We begin with an 87-residue minibinder, two helices joined by a loop, modelled lying along a helical stretch of the cell division protein ZapA from an unclassified member of the Hyphomonadaceae.

The target sequence, which may be one domain of the protein, was: MPVYQARIRIFERGLVAIFGTEKDQSLDELALCLTETLARLERLESICDRTLYTAASAYTFAAHAAHKGGTNPTQLNETLSQASMDAYRRQLEAARAQK

The starting binder was: DDDEEDDEEDVNKKEAKLIKKMLKNVKSLKKPAKSLLDMVKKQKKKLKDNGESEEEVDDLIKRIKSVLKRLNKQIDLLEKAIELLNQ

Structure prediction before any mutation:
């Protein structure tokens, strides 16, 4: 019994050493999948950053319009960065063009 | 036609329609983000089962959850904007 088990363990270690390529190949496939995952995540983060400023600007515009004669849209956008307002306008124009 | 708009209400309705299209686009990002999160969680389990470092995958999970929170914030803002313009 002990000799048999020792032979199995030596054989298994030998297989890992010689044919560890199969495990390495599986880890290489996982690494490739993680690289693609990272690329997709970076695209989502970029889109999410751009749309967050646009969404904030849209809400600010709507709040002003609902009060009907409060601060005009230009003044409200000065509490937000000019870049956010430009992105808001571009998103609205893109939505109009798609229809 | 153009002169038949009754002031700010017609402008508000046009803006609400455009914001609704943006809302649809933002909502459409949630499914890809959730799918990516599920994929990364599976990758984490495979690394753990193989005794490999999980640090990079844990960072990806944290970042995806942050994207989902920010998408939910955008959706909330856009829905509130539409409600205000449709009053």
């Amino acid at each position: 019994m002990p000799v048999y088990q020792a032979r199995i363990r030596i054989f298994e270690r030998g297989l890992v050493a010689i044919f560890g390529t199969e495990k390495d190949q599986s880890l290489d496939e996982l690494a490739l999948c993680l690289t693609e995952t990272l690329a997709r995540l970076e695209r989502l983060e970029s889109i999410c950053d751009r749309t967050l400023y646009t969404a904030a600007s849209a809400y600010t515009f709507a709040a002003h319009a609902a009060h009907k004669g409060g601060t005009n849209p230009t003044q409200l956008n000065e509490t937000l960065s000019q870049a956010s307002m430009d992105a808001y306008r571009r998103q609205l124009e893109a939505a109009r063009a798609q229809k | 036609d153009d002169d038949e708009e009754d002031d700010e209400e017609d402008v508000n309705k046009k803006e609400a329609k455009l914001i609704k299209k943006m809302l649809k686009n933002v909502k459409s990002l949630k499914k890809p983000a959730k799918s990516l999160l599920d994929m990364v969680k599976k990758q984490k389990k495979k690394l753990k089962d193989n005794g490999e470092s999980e640090e990079e995958v844990d960072d990806l999970i944290k970042r995806i959850k942050s994207v989902l929170k920010r998408l939910n914030k955008q959706i909330d803002l856009l829905e509130k904007a539409i409600e205000l313009l449709n009053q």

Every structure and outcome here is a computational prediction, and none has been checked by experiment.

The binder's first helix ran from the target's F61 to its L30, and the second came back from the target's L34 to its A66. Much of the contact was hydrophobic. Among the polar links, binder Q43 hydrogen-bonded to target T37, binder Q74 to target T51 and the backbone of C48, and binder R63 and R70 formed salt bridges with target E45 and D49, respectively. All the mutations were made in the binder.

The first variant carried E8Q, and computationally it bound comparably to the starting design. Near the beginning of helix 1, the glutamate had only grazed target K68, and the glutamine only grazed target A65. Charge seemed to matter little this far out, and the starting design stayed.

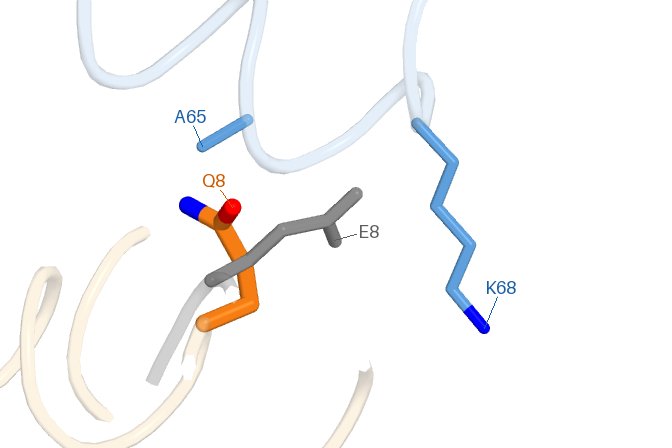
E8Q beside target A65 and K68, with the old side chain in gray, the new one in orange and target residues in blue. Here and below, any dashes link polar atoms that lie close in one sampled model; the text follows the consensus of the predictions, so the two can differ.

The L71F form, altered in helix 2, was predicted to perform better against the target. Both leucine and phenylalanine rested on target C48, but the larger ring may have filled that nonpolar space more fully. Elsewhere, binder N50 gained contact with target K23 and L27, while binder M22 left target T51. L71F was carried forward.

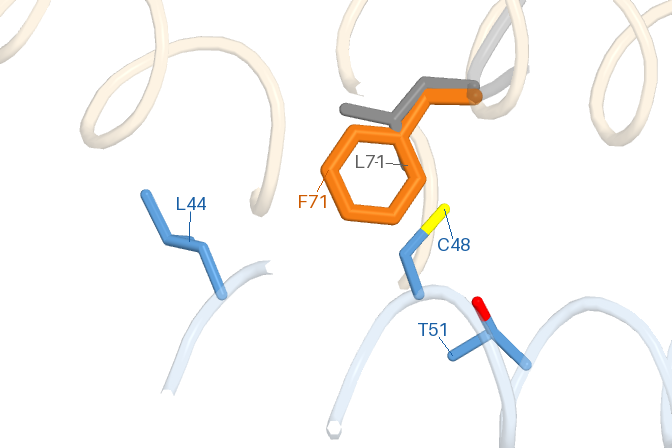
L71F with target L44, C48 and T51, the old binder laid onto the new pose.

Next came the same substitution farther along helix 2, L77F, and modelled binding dropped relative to the best design so far. The ring met target A55 and Y59, just as the leucine had, while binder Q43 lost target C33 and binder N50 lost target K23. Perhaps the extra bulk unsettled the fit elsewhere. Leucine stayed.

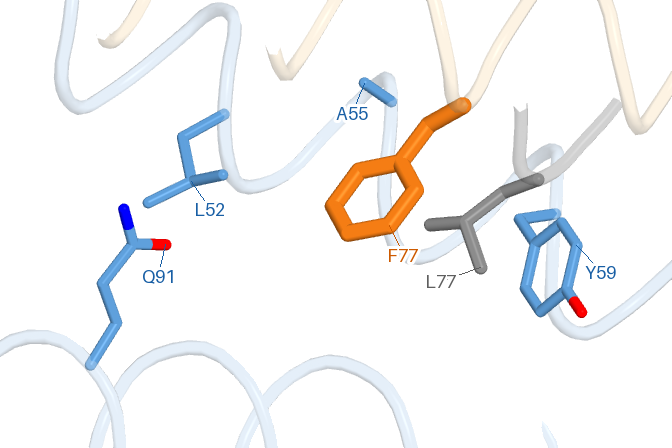
L77F with target L52, A55, Y59 and Q91.

With R70L, the complex was likely tighter than with the best design so far. The arginine, in helix 2, had lain against target C48 and paired with D49. Leucine gave up that salt bridge, kept C48 and reached target A95. Binder V67 also settled onto C48, although binder V26 lost target T51. An exposed salt bridge competes with water, and nonpolar packing was plausibly worth more here. R70L joined L71F.

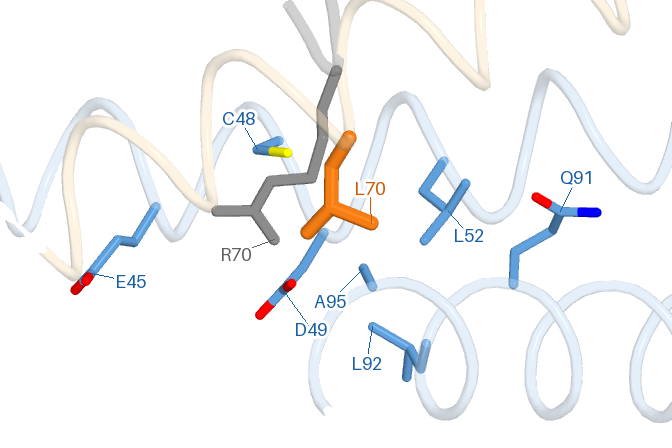
R70L among target residues including C48, D49, L52 and A95.

Computationally, a binder carrying both L29I and L36N bound far less favorably than the best design so far. In helix 1, L29 had sat against target I47, and L36 against target T37, R40 and L41. Both replacements made only glancing contact, and binder Q43 lost its hydrogen bond to T37. New contacts elsewhere, including a hydrogen bond from binder K69 to target Q98, evidently did not compensate. Polar asparagine is a poor match for a greasy surface, but the two effects could not be separated. Neither mutation was kept.

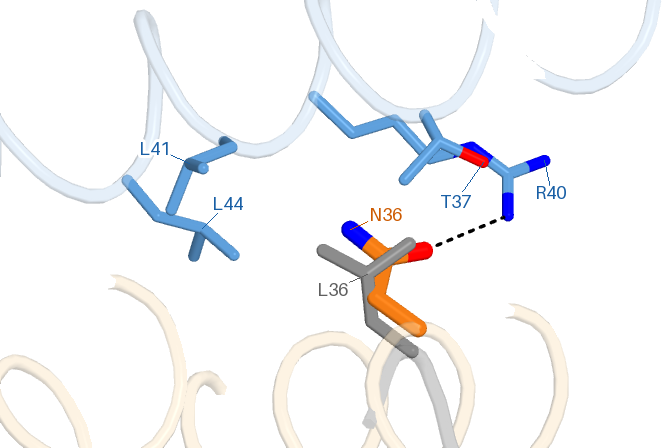
L36N with target T37, R40, L41 and L44.

The form with I64L and A81I, both in helix 2, was predicted to perform far worse than the best design so far. I64 had leaned on target L41, and little A81 had brushed target A58, Y59 and A62. The variant could not be placed reliably on the target, so its contacts are unknown. Isoleucine may have been too large for the gap at 81, though reshaping 64 could also have mattered. The pair was set aside.

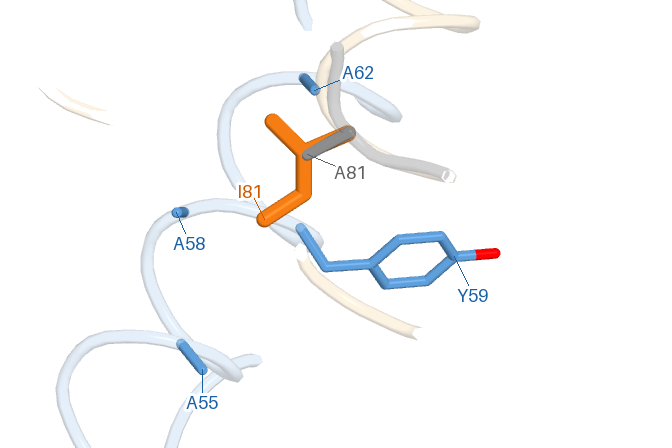
A81I with target A55, A58, Y59 and A62, the variant laid onto the earlier design's pose.

When Q43V was tried in helix 1, predicted binding fell. Glutamine had done two jobs, lying along target L30, C33 and L34 while hydrogen-bonding to T37. Valine kept only L34, and binder N50 also came away from target L27. Even in these hydrophobic surroundings, reach and a polar tip apparently counted for more than greasiness. Q43 stayed.

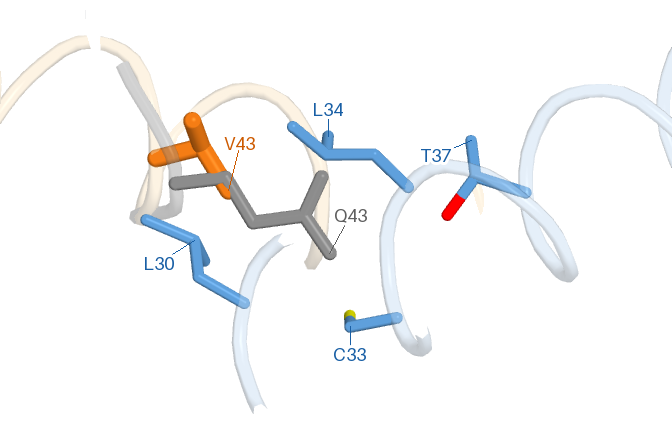
Q43V with target L30, C33, L34 and T37.

The complex bearing K73I was likely no different in strength from that of the best design so far. On helix 2, the lysine had skimmed target Q91, and the isoleucine skimmed target L52. The pose shifted, bringing binder M22 against target T51 and A55, but the isoleucine found little to bury itself against. It was not adopted.

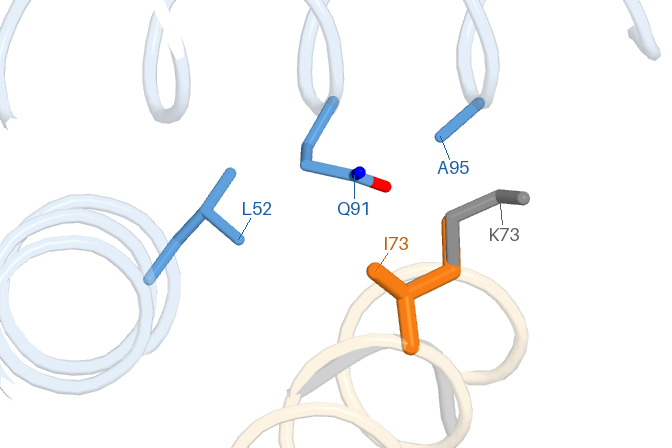
K73I with target L52, Q91 and A95, the old binder laid onto the new pose.

In the computation, the binder carrying N12W and L70V bound less favorably than the best design so far. Early in helix 1, the asparagine had hardly reached target F61 and A65, whereas tryptophan lay against both and against target L76. Valine at 70 kept target C48 and traded A95 for L52. Valine is shorter than leucine and less comfortable in a helix, which may have cost something, but the contacts do not say which mutation was responsible. Both were dropped.

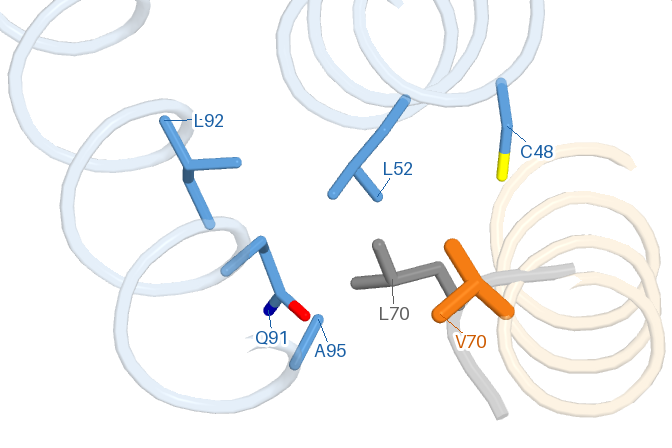
L70V with target C48, L52, Q91, L92 and A95.

The E8Y and K69P form was expected to perform worse against the target than the best design so far. Tyrosine made fuller contact with target K68 than the glutamate had, proline lost the lysine's faint touch on target Q98, and the pose moved. Proline lacks the backbone hydrogen that a helix needs, so placing it inside helix 2 is the natural suspect, though it was never tried alone. Neither mutation went forward.

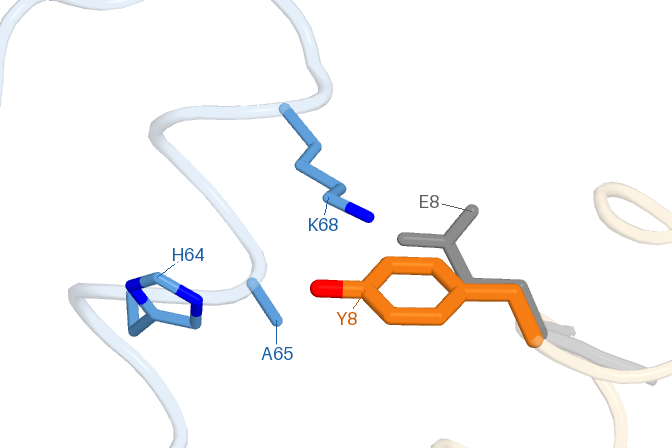
E8Y with target H64, A65 and K68, the old binder laid onto the new pose.

E8Q was then tried again, now alongside L71F and R70L, and modelled binding held steady. As before, a fleeting contact with target K68 gave way to one with target A65, which fits a position on the fringe of the interface. The glutamate remained.

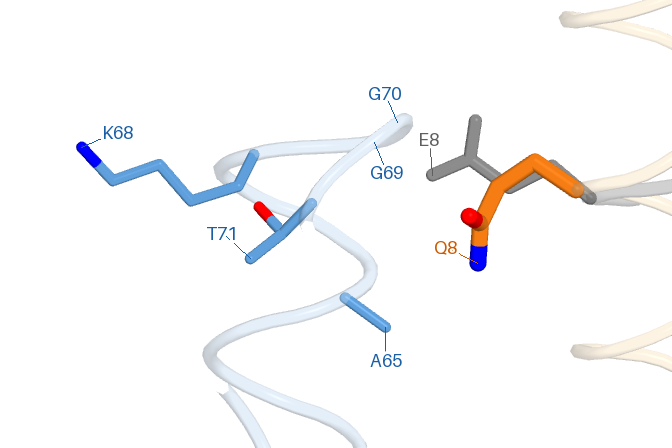
E8Q with target A65, K68, G69, G70 and T71.

With R63Q in helix 2, the complex was likely far looser than with the best design so far. Glutamine still lay against target L41 but could not make the salt bridge to E45. Binder Q43 also lost target C33 and L34, and binder L60 slid from target L41 to L38. Unlike the salt bridge at 70, this one appeared to be an anchor, perhaps holding the neighboring contacts in register. R63 stayed.

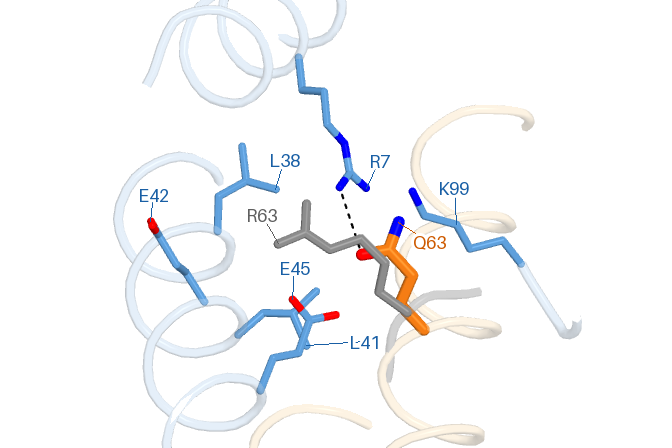
R63Q among target residues including L38, L41, E42 and E45.

Computationally, the binder carrying P32E and E56F bound more favorably than the best design so far. In helix 1, the proline had made no lasting contact, whereas glutamate formed a salt bridge with target R43 and lay against L44. Removing a proline may also have steadied the helix. In helix 2, position 56 went from a glutamate touching target A6 to a ring resting on target L34 and L38, although binder Q43 lost target C33. Both substitutions suited their surroundings, so neither can claim the gain alone. They were carried forward together.

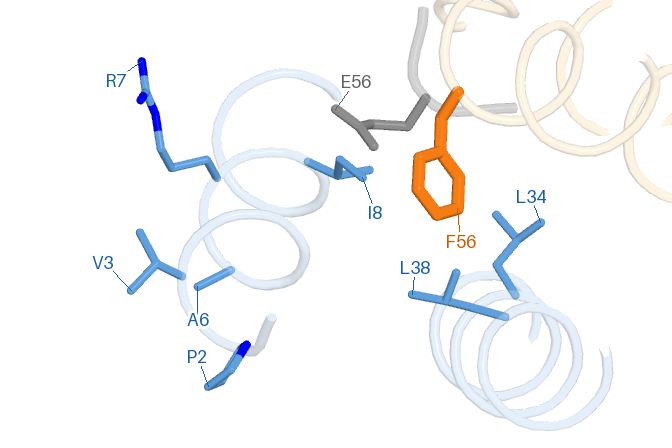
E56F among target residues including A6, L34 and L38.

The L78Y form was predicted to perform on a par with this new best design. The leucine, in helix 2, had contacted target A55. Tyrosine kept that contact, added target A58 and hydrogen-bonded to the backbone of A55, but binder F56 lost target L38. The gains and the loss may have cancelled, and leucine was retained.

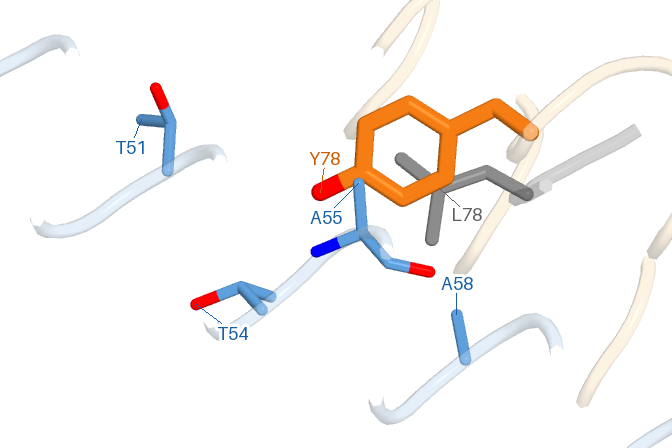
L78Y with target T51, T54, A55 and A58.

Position 71 was revisited with F71Q, and binding dropped, according to the prediction. Glutamine scarcely reached target C48, binder V67 lost that residue too, and binder Q74 lost its hydrogen bond to target T51. Taken with the earlier leucine, this suggests that a large hydrophobic side chain here supports its neighbors as well as making its own contact. F71 stayed.

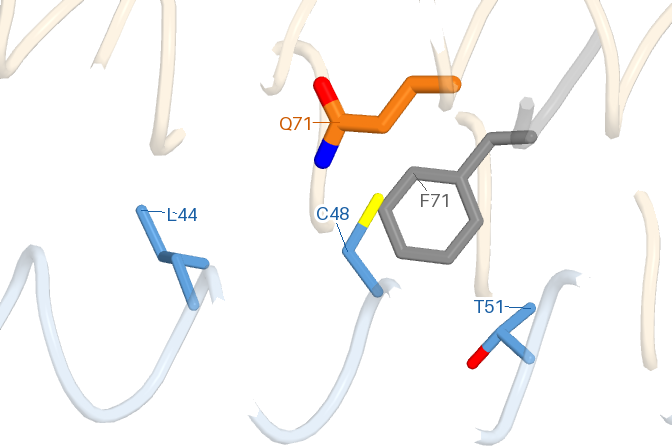
F71Q with target L44, C48 and T51.

The complex bearing E52R and K73D was likely about as tight as that of the best design so far. In the binder's loop, the glutamate had touched target L27, while arginine lay against target F19 and hydrogen-bonded to its backbone. K73 had been near the like-charged target R90, and aspartate removed that pairing without finding a steady partner. These seemingly helpful changes brought no clear net benefit, and the contacts do not explain why. Neither was kept.

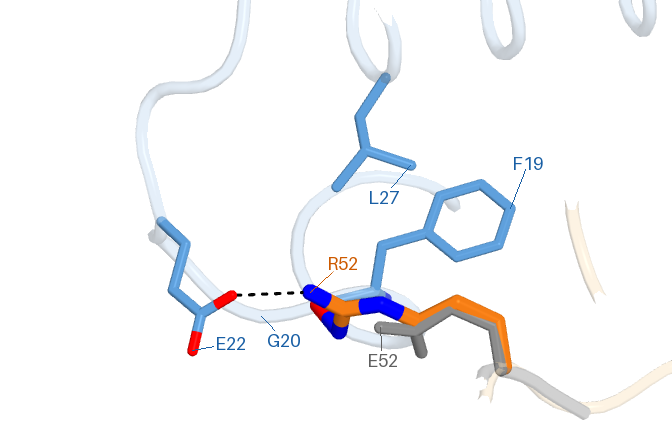
E52R with target F19, G20, E22 and L27, the old binder laid onto the new pose.

The best design overall therefore carried P32E, E56F, R70L and L71F. It was predicted to bind far better than the starting design, with a confidently modelled interface.

Its sequence was: DDDEEDDEEDVNKKEAKLIKKMLKNVKSLKKEAKSLLDMVKKQKKKLKDNGESEEFVDDLIKRIKSVLKLFNKQIDLLEKAIELLNQ

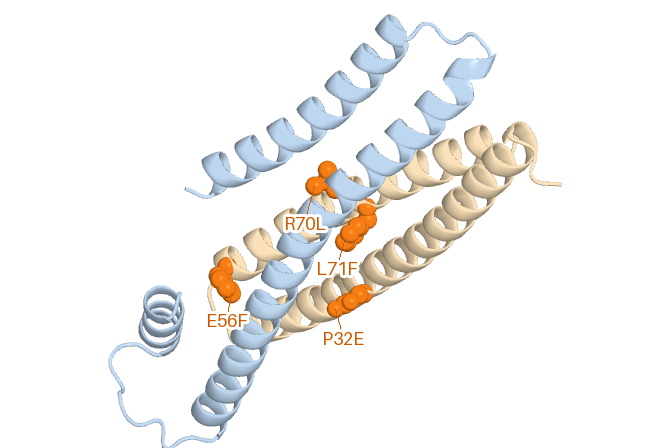
The whole final complex, with the target in pale blue, the binder in pale orange and the side chains that differ from the start as orange spheres.

So what does this target want from a binder? The predictions favored hydrophobic cover along its helical face, especially around target C48, where the binder did best with leucine at 70 and phenylalanine at 71. Binder L29, L36 and I64 covered the stretch from target T37 to I47, and L77, L78, L84 and L85 the stretch from A55 to A66. Size had to suit the site, since an aromatic ring helped at 71, was neutral at 78 and hurt at 77.

The predictions also favored a few well-placed polar groups: arginine at binder 63 for target E45, and glutamine at 43 for target T37, with Q74 bonding to target T51 in the final model. Glutamate at 32, facing target R43, and phenylalanine at 56, over target L34 and L38, were favored as a pair. Mutations at binder 8, 52 and 73 offered no clear gain.

The clearest things to avoid were removing the charge at 63, shortening 43 and making 71 polar. With less certainty, because each came with a second mutation, the predictions also argued against a polar residue at 36, a bulky one at 81 and a proline inside helix 2.